# Side-chain edits in a minibinder against Acetobacter DNA polymerase V

The starting design was a 74-residue minibinder that sat against a largely β-stranded surface of its target, DNA polymerase V from Acetobacter.

Target sequence (possibly a single domain): MSAYAGDRTTGFASPAADAIEGPIDLSDVLDLRRPSRYPVRVRGATFAARGILDGDVLIADTSGQQVSGQLVIACAAGQVLLAELRAQKGRWWLVSGDDSREPIRVDPTQDVDIWATVTGVVREKP

Starting binder: MTFIARRFALKPGARPEVRRIEAADLDEARRLAREWADEVLAADPDAPPALIFLQRGLRRFKVPLPRPRLGEVN

Predicted complex (target, then binder):
């Protein structure tokens, strides 16, 4: 029986369990081998209140389910941006971390759509 | 079949590029979209990574691309 209490049912140890303290192998820990997963660097600090700092690397998943409250990478007004996804009034909305900006309704017919959901965050320098 | 492909670069401020793709089916359309992405990188090896959406009528299809470099968002 492995002493590691990870997600393996056969008792074999997870390969990444003891390696968290140093540089992180993003492909092993964050399942980046999936073709739907993409690392994306954050520019700016609009979501600092959620612990997302300038220079952080987000792991985005293009095949993820949309859940209210998740961070997403979205397309709006011809640009790619980071937003919080919110379900409200029977619709999906892209909410900025900058309180001065109004929420944008998700509407693919107006080129407002979700590219990916954020599934993880990595910070290279603590 | 006629697909409208939109290529969104992972670079703040970039505008999407649009191309019409004629293909026999979705698998071919995705292959042609990936070839378009390769053309962009061949013309500009420093181009940021991107995502391509294909659209046919009301249906949209994501075309994940290889990730040669880390993209950026704000």
């Amino acid at each position: 029986m492995s002493a590691y209490a990870g997600d393996r049912t056969t008792g074999f140890a997870s390969p990444a369990a003891d390696a968290i303290e140093g540089p992180i192998d993003l492909s092993d820990v964050l399942d980046l081998r999936r073709p739907s997963r993409y690392p994306v660097r954050v520019r700016g600090a609009t979501f600092a209140a959620r612990g997302i700092l300038d220079g952080d690397v987000l792991i985005a998943d293009t095949s993820g389910q949309q859940v209210s409250g998740q961070l997403v990478i979205a397309c709006a007004a011809g640009q790619v941006l980071l937003a919080e996804l919110r379900a409200q009034k029977g619709r999906w909305w892209l909410v900025s971390g900058d309180d001065s900006r109004e929420p944008i309704r998700v509407d693919p017919t107006q080129d407002v759509d979700i590219w990916a959901t954020v599934t993880g965050v990595v910070r290279e320098k603590p | 079949m006629t697909f409208i492909a939109r290529r969104f670069a992972l670079k703040p401020g970039a505008r999407p590029e649009v191309r019409r793709i004629e293909a026999a089916d979705l698998d071919e359309a995705r292959r042609l979209a990936r070839e378009w992405a390769d053309e962009v990188l061949a013309a500009d090896p420093d181009a940021p990574p991107a995502l391509i959406f294909l659209q046919r009528g009301l249906r949209r299809f994501k075309v994940p691309l290889p990730r040669p470099r880390l993209g950026e968002v704000n």

The binder's strands placed Phe8 against target Cys75 and Val80, and Leu51 and Phe53 against target Trp115. Binder Arg6 and Arg60 formed salt bridges with target Asp111 and Asp113, respectively. The C-terminal tail ran along the target, making backbone hydrogen bonds with its Arg41, Arg43 and Leu82.

All structures and binding effects here were computed, and only experiments could confirm them. Each variant was built on and compared with the working design, the best one up to that point.

## p.Leu10Phe

Binder Leu10, in a loop, rested against target Val40 and Trp115. The p.Leu10Phe form was predicted to grip the target about as tightly, and the edit was not kept. The phenylalanine still touched target Val40 but exchanged Trp115 for Val80, apparently an even trade of hydrophobic contacts.

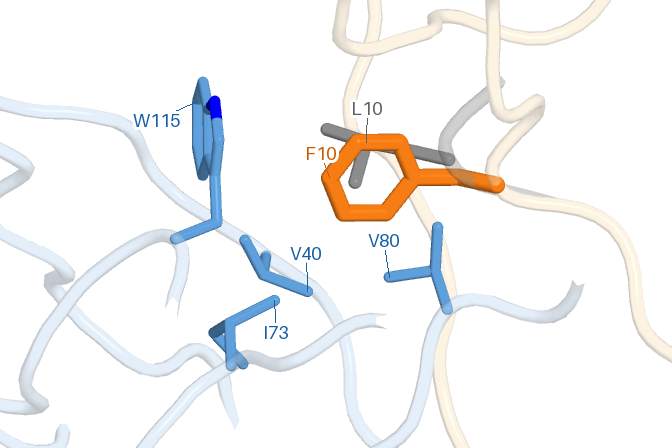
The p.Leu10Phe site, with the old side chain gray, the new one orange, and target Val40, Ile73, Val80 and Trp115 blue. Dashes in these pictures mark polar contacts in a single prediction; the text follows the consensus of the predictions, so the two can differ.

## p.Gly71Phe

In the binder's tail, Gly71 shared a backbone hydrogen bond with target Arg41. The takeaway for p.Gly71Phe was that predicted binding deteriorated, so glycine stayed. The variant could not be placed reliably on the target. Glycine allows backbone angles and close approaches that bulky residues resist, and the tail may have needed that freedom.

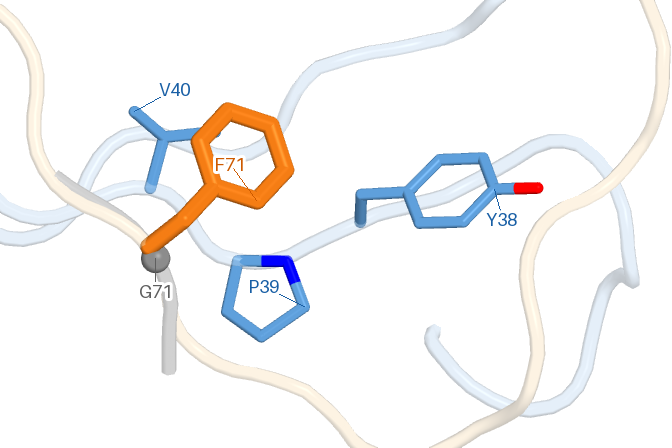
The p.Gly71Phe site with target Tyr38, Pro39 and Val40.

## p.Leu51Phe

Leu51, on the binder's third strand, leaned on target Trp115. With p.Leu51Phe, computed affinity was higher, and this variant became the working design. The ring reached target Val80 as well as Trp115, probably filling the hydrophobic space between them better. Elsewhere, the backbone of binder Gly13 gained a hydrogen bond to target Gln79.

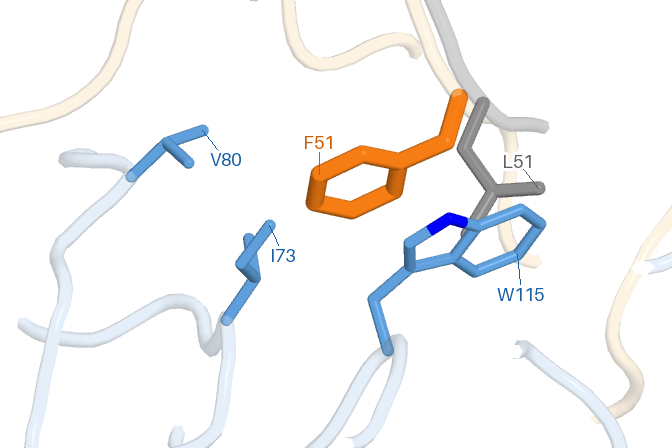
The p.Leu51Phe site with target Ile73, Val80 and Trp115.

## p.Leu70Glu

Leu70, in the binder's tail, nestled among target Pro39, Val40, Arg41 and Val57. When it came to p.Leu70Glu, modelled binding got far worse, and leucine was retained. No dependable bound structure emerged. Burying a carboxylate in this mostly nonpolar patch would probably have cost too much, even beside an arginine.

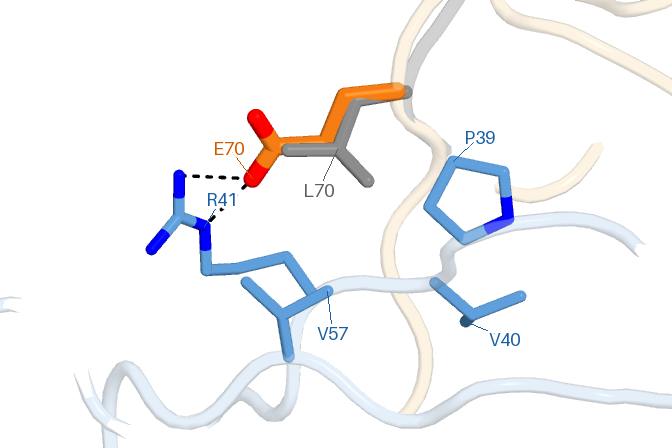
The p.Leu70Glu site with target Pro39, Val40, Arg41 and Val57.

## p.Arg6Trp/p.Pro12Met/p.Leu65Val

Arg6, on the binder's first strand, paired with target Asp111. In the binder's loops, Pro12 touched target Arg43, and the Leu65 backbone hydrogen-bonded to target Tyr38. The triply edited form was predicted to grip far less tightly and was discarded. Its placement was uncertain. Removing the salt bridge or the rigid proline might have mattered, but no single edit could be blamed.

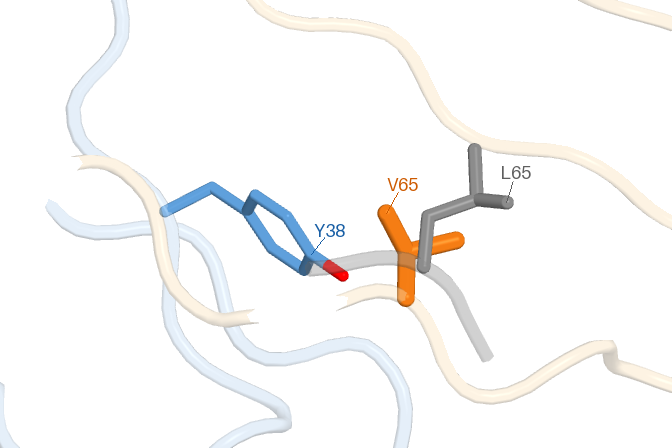
The p.Leu65Val site with target Tyr38.

## p.Phe8Tyr

Phe8, on the binder's first strand, lay against target Cys75 and Val80. For p.Phe8Tyr, the upshot was improved predicted binding, and the edit was carried forward. Tyrosine kept both contacts and hydrogen-bonded to target Asp111, which lost its salt bridge to binder Arg6. A ring with a polar edge plausibly suited this boundary between nonpolar and acidic surface.

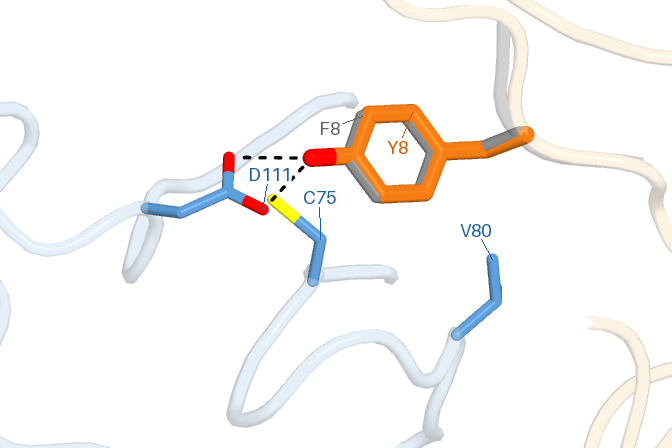
The p.Phe8Tyr site with target Cys75, Val80 and Asp111.

## p.Leu70Arg

Binder Leu70 still occupied the patch formed by target Pro39, Val40, Arg41 and Val57. With p.Leu70Arg, computed affinity was far lower than the working design's, and the edit was dropped. Arginine found no consistent partner on the target. Since both charges had fared badly here, the patch most likely favored a hydrophobic side chain.

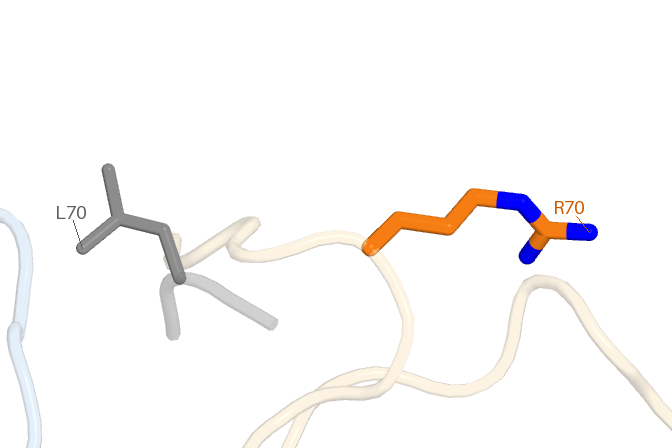
The p.Leu70Arg site, with the old binder laid onto the new pose and no target residue within drawing range.

## p.Pro16Ala

Pro16, in a binder loop, touched target Gly78. As for p.Pro16Ala, modelled binding got better, and the edit joined the working design. Alanine preserved the contact and added a backbone hydrogen bond with target Gly78, which binder Tyr8 now also touched. Proline has no amide hydrogen and restricts the backbone, so replacing it may have enabled this pairing.

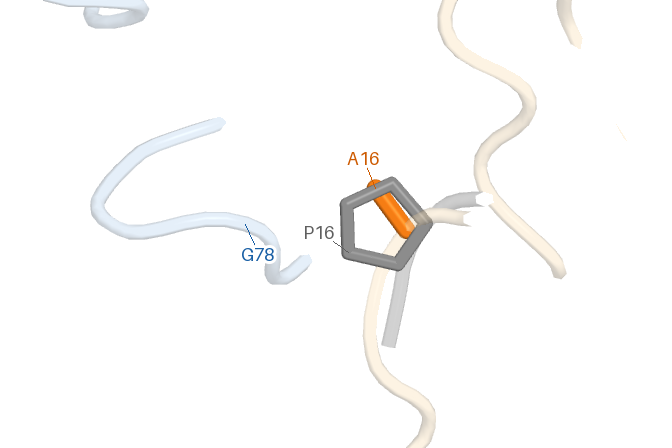
The p.Pro16Ala site with target Gly78.

## p.Tyr8Leu/p.Arg60Glu/p.Glu72Gln

Binder Tyr8 contacted target Cys75, Gly78, Val80 and Asp111. Arg60, on the binder's fourth strand, touched target Pro108 and formed salt bridges with Asp111 and Asp113, while the tail's Glu72 paired with target Arg43. This form was expected to hold the target far less tightly and was set aside. No trustworthy pose was found. Charge repulsion from the target's aspartates was a plausible cause, though inseparable from the loss of the ring and the tail's salt bridge.

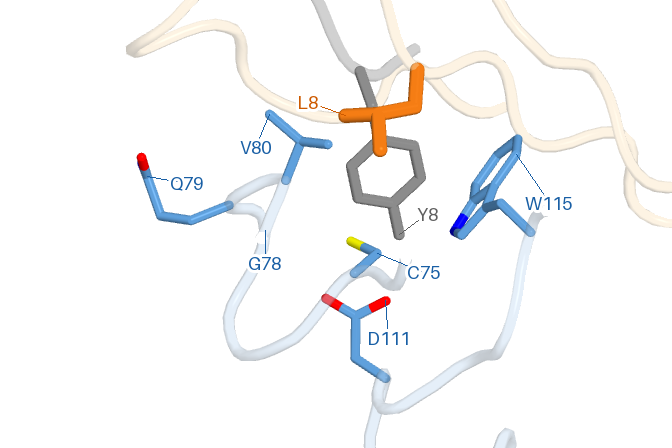
The p.Tyr8Leu site with target Cys75, Gly78, Val80 and Asp111.

## p.Phe51Arg

Binder Phe51 spanned target Val80 and Trp115. The takeaway for p.Phe51Arg was that predicted binding deteriorated sharply, so phenylalanine stayed. Arginine still met target Trp115 and hydrogen-bonded to Tyr38, but left Val80, and binder Phe53 lost contact with target Cys75 and Asp113. The charge probably disrupted a hydrophobic cluster worth more than the new bond.

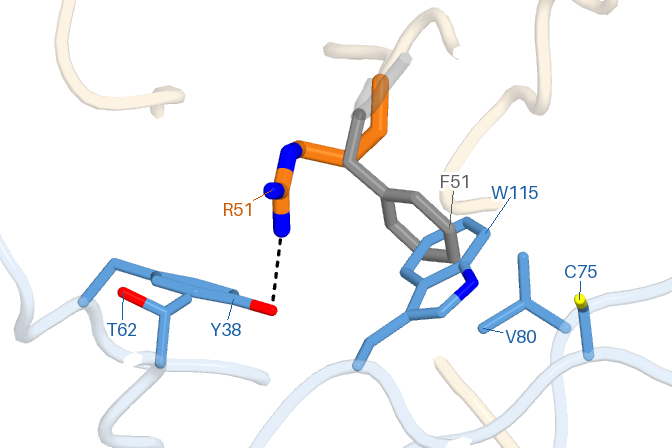
The p.Phe51Arg site with target Tyr38, Cys75, Val80 and Trp115.

## p.Phe51Tyr

This edit added a hydroxyl to the same binder ring that touched target Val80 and Trp115. Computed affinity for p.Phe51Tyr was lower, leaving the working design unchanged. Tyrosine kept both partners, so the contacts did not explain the decline. Its hydroxyl may have been partly stripped of water without gaining a hydrogen bond in return.

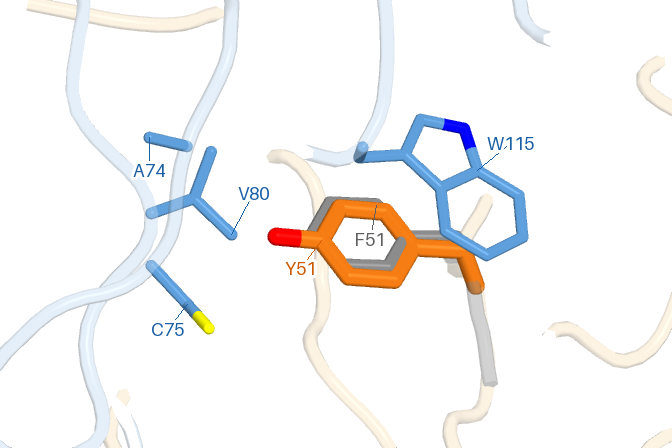
The p.Phe51Tyr site with target Ala74, Cys75, Val80 and Trp115.

## p.Tyr8Glu/p.Phe51Met/p.Leu65Phe

Binder Tyr8 met target Cys75, Gly78, Val80 and Asp111, binder Phe51 met target Val80 and Trp115, and the binder's Leu65 backbone bonded to target Tyr38. With all three replaced, modelled binding got much worse, and none of the edits was kept. The bound arrangement was unresolved. Losing both rings and placing an acid near target Asp111 could each have contributed.

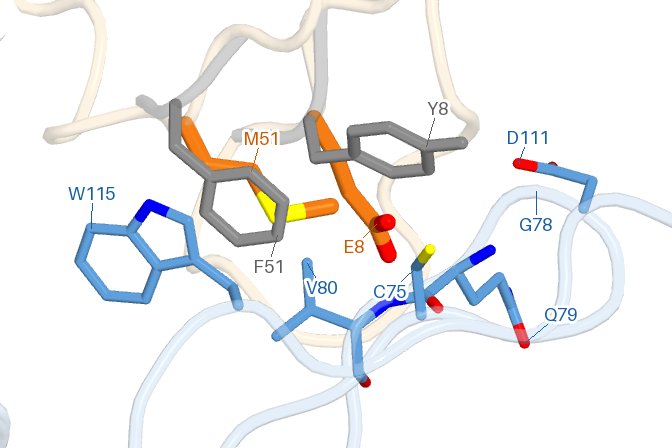
The p.Tyr8Glu/p.Phe51Met sites, with the variant laid onto the earlier design's pose beside target Cys75, Val80, Asp111 and Trp115.

## p.Asn74Ile

The binder's C-terminal Asn74 touched target Arg43 and shared a backbone hydrogen bond with target Leu82. The p.Asn74Ile form was predicted to grip about as tightly and was not adopted. Isoleucine only grazed target Arg43, Thr46 and Leu82, suggesting that the terminal contacts contributed little.

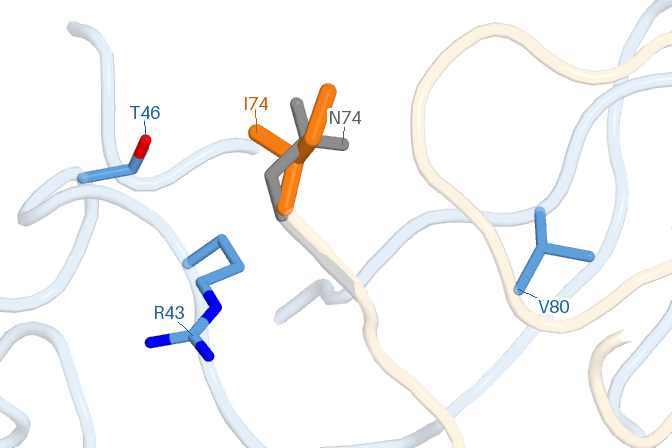
The p.Asn74Ile site with target Arg43, Thr46 and Val80.

## p.Tyr8His

Binder Tyr8 covered target Cys75, Gly78 and Val80 and hydrogen-bonded to Asp111. For p.Tyr8His, predicted binding held roughly steady, and tyrosine remained. Histidine preserved the packing without the hydrogen bond, so a polar aromatic ring seemed to matter more than that particular bond.

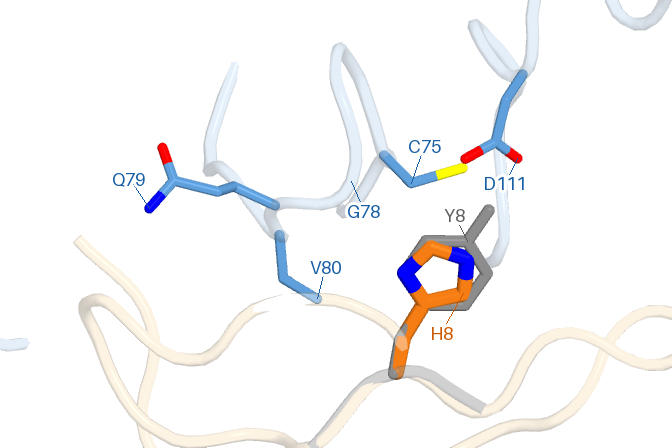
The p.Tyr8His site with target Cys75, Gly78, Val80 and Asp111.

## p.Leu65Lys

Binder Leu65, in the loop leading into the tail, hydrogen-bonded through its backbone to target Tyr38. With p.Leu65Lys, computed affinity was lower than the working design's, and the edit was rejected. Lysine merely brushed that tyrosine. Because the lost bond came from the backbone, leucine may have helped indirectly by positioning the loop.

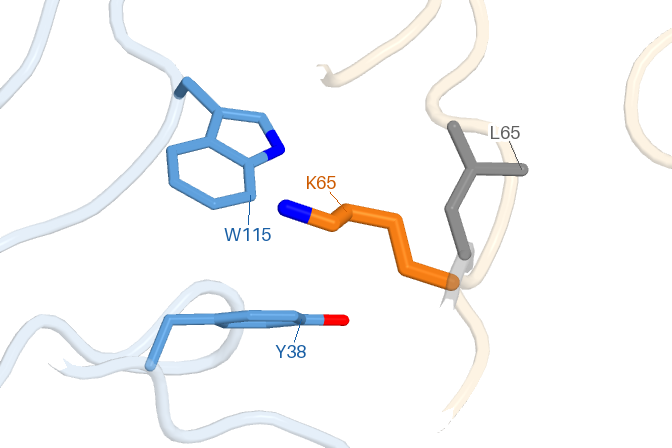
The p.Leu65Lys site with target Tyr38 and Trp115.

## p.Arg6His/p.Ala9Met/p.Arg67Ala

On the binder's first strand, Arg6 and Ala9 only skimmed target Asp111 and Val80, respectively. Binder Arg67, in a loop, lay against target Tyr38 and hydrogen-bonded to the backbone of target Arg37. When it came to this combination, modelled binding got better, and all three edits were kept. Binder His6 and Met9 remained marginal contacts, and Ala67 had no lasting partner. The contacts therefore left the gain unexplained, and no edit could be credited alone.

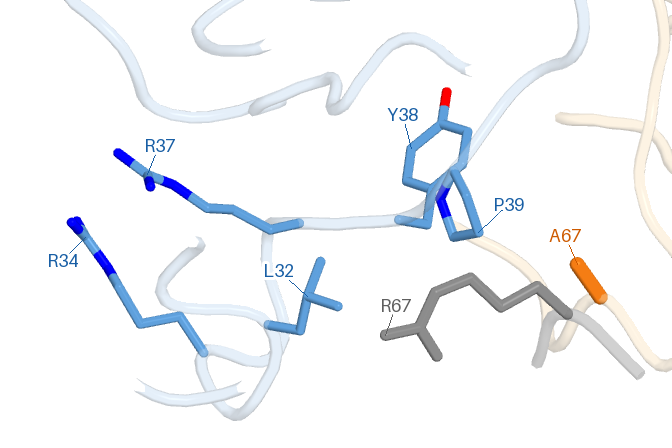
The p.Arg67Ala site with target Leu32, Arg34, Arg37, Tyr38 and Pro39.

## The final design

The best design carried p.Arg6His/p.Phe8Tyr/p.Ala9Met/p.Pro16Ala/p.Leu51Phe/p.Arg67Ala. It was predicted to bind far better than the start, with a confidently modelled interface.

Final binder: MTFIAHRYMLKPGARAEVRRIEAADLDEARRLAREWADEVLAADPDAPPAFIFLQRGLRRFKVPLPAPRLGEVN

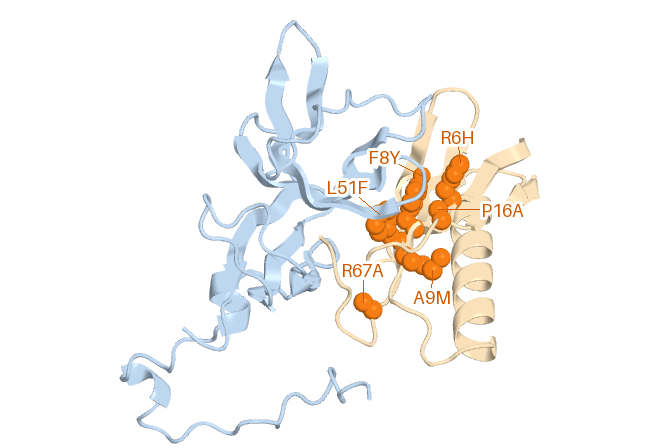
The final complex, with the target pale blue, the binder pale orange, and side chains that differ from the start as orange spheres.

## What this target wants from a binder

The predictions favored aromatic rings over target Cys75, Val80 and Trp115. Binder position 51 did best with nonpolar phenylalanine, whereas position 8, bordering target Asp111, suited tyrosine or histidine. Alanine was preferred to proline at binder position 16, where the backbone paired with target Gly78.

Along the binder's tail, the predictions favored hydrophobic Leu70, small Gly71 and the preceding Leu65, while position 74 tolerated a change. Binder Phe53 and Val73 added packing but were never varied. Binder Arg60 complemented target Asp111 and Asp113, and binder Glu72 complemented target Arg43, although neither was edited alone.

The predictions argued against either charge at binder position 70, bulk at 71, arginine or tyrosine at 51, and lysine at 65. Overall, they favored keeping the hydrophobic anchors nonpolar and placing polar groups at their edges, where the target offered partners.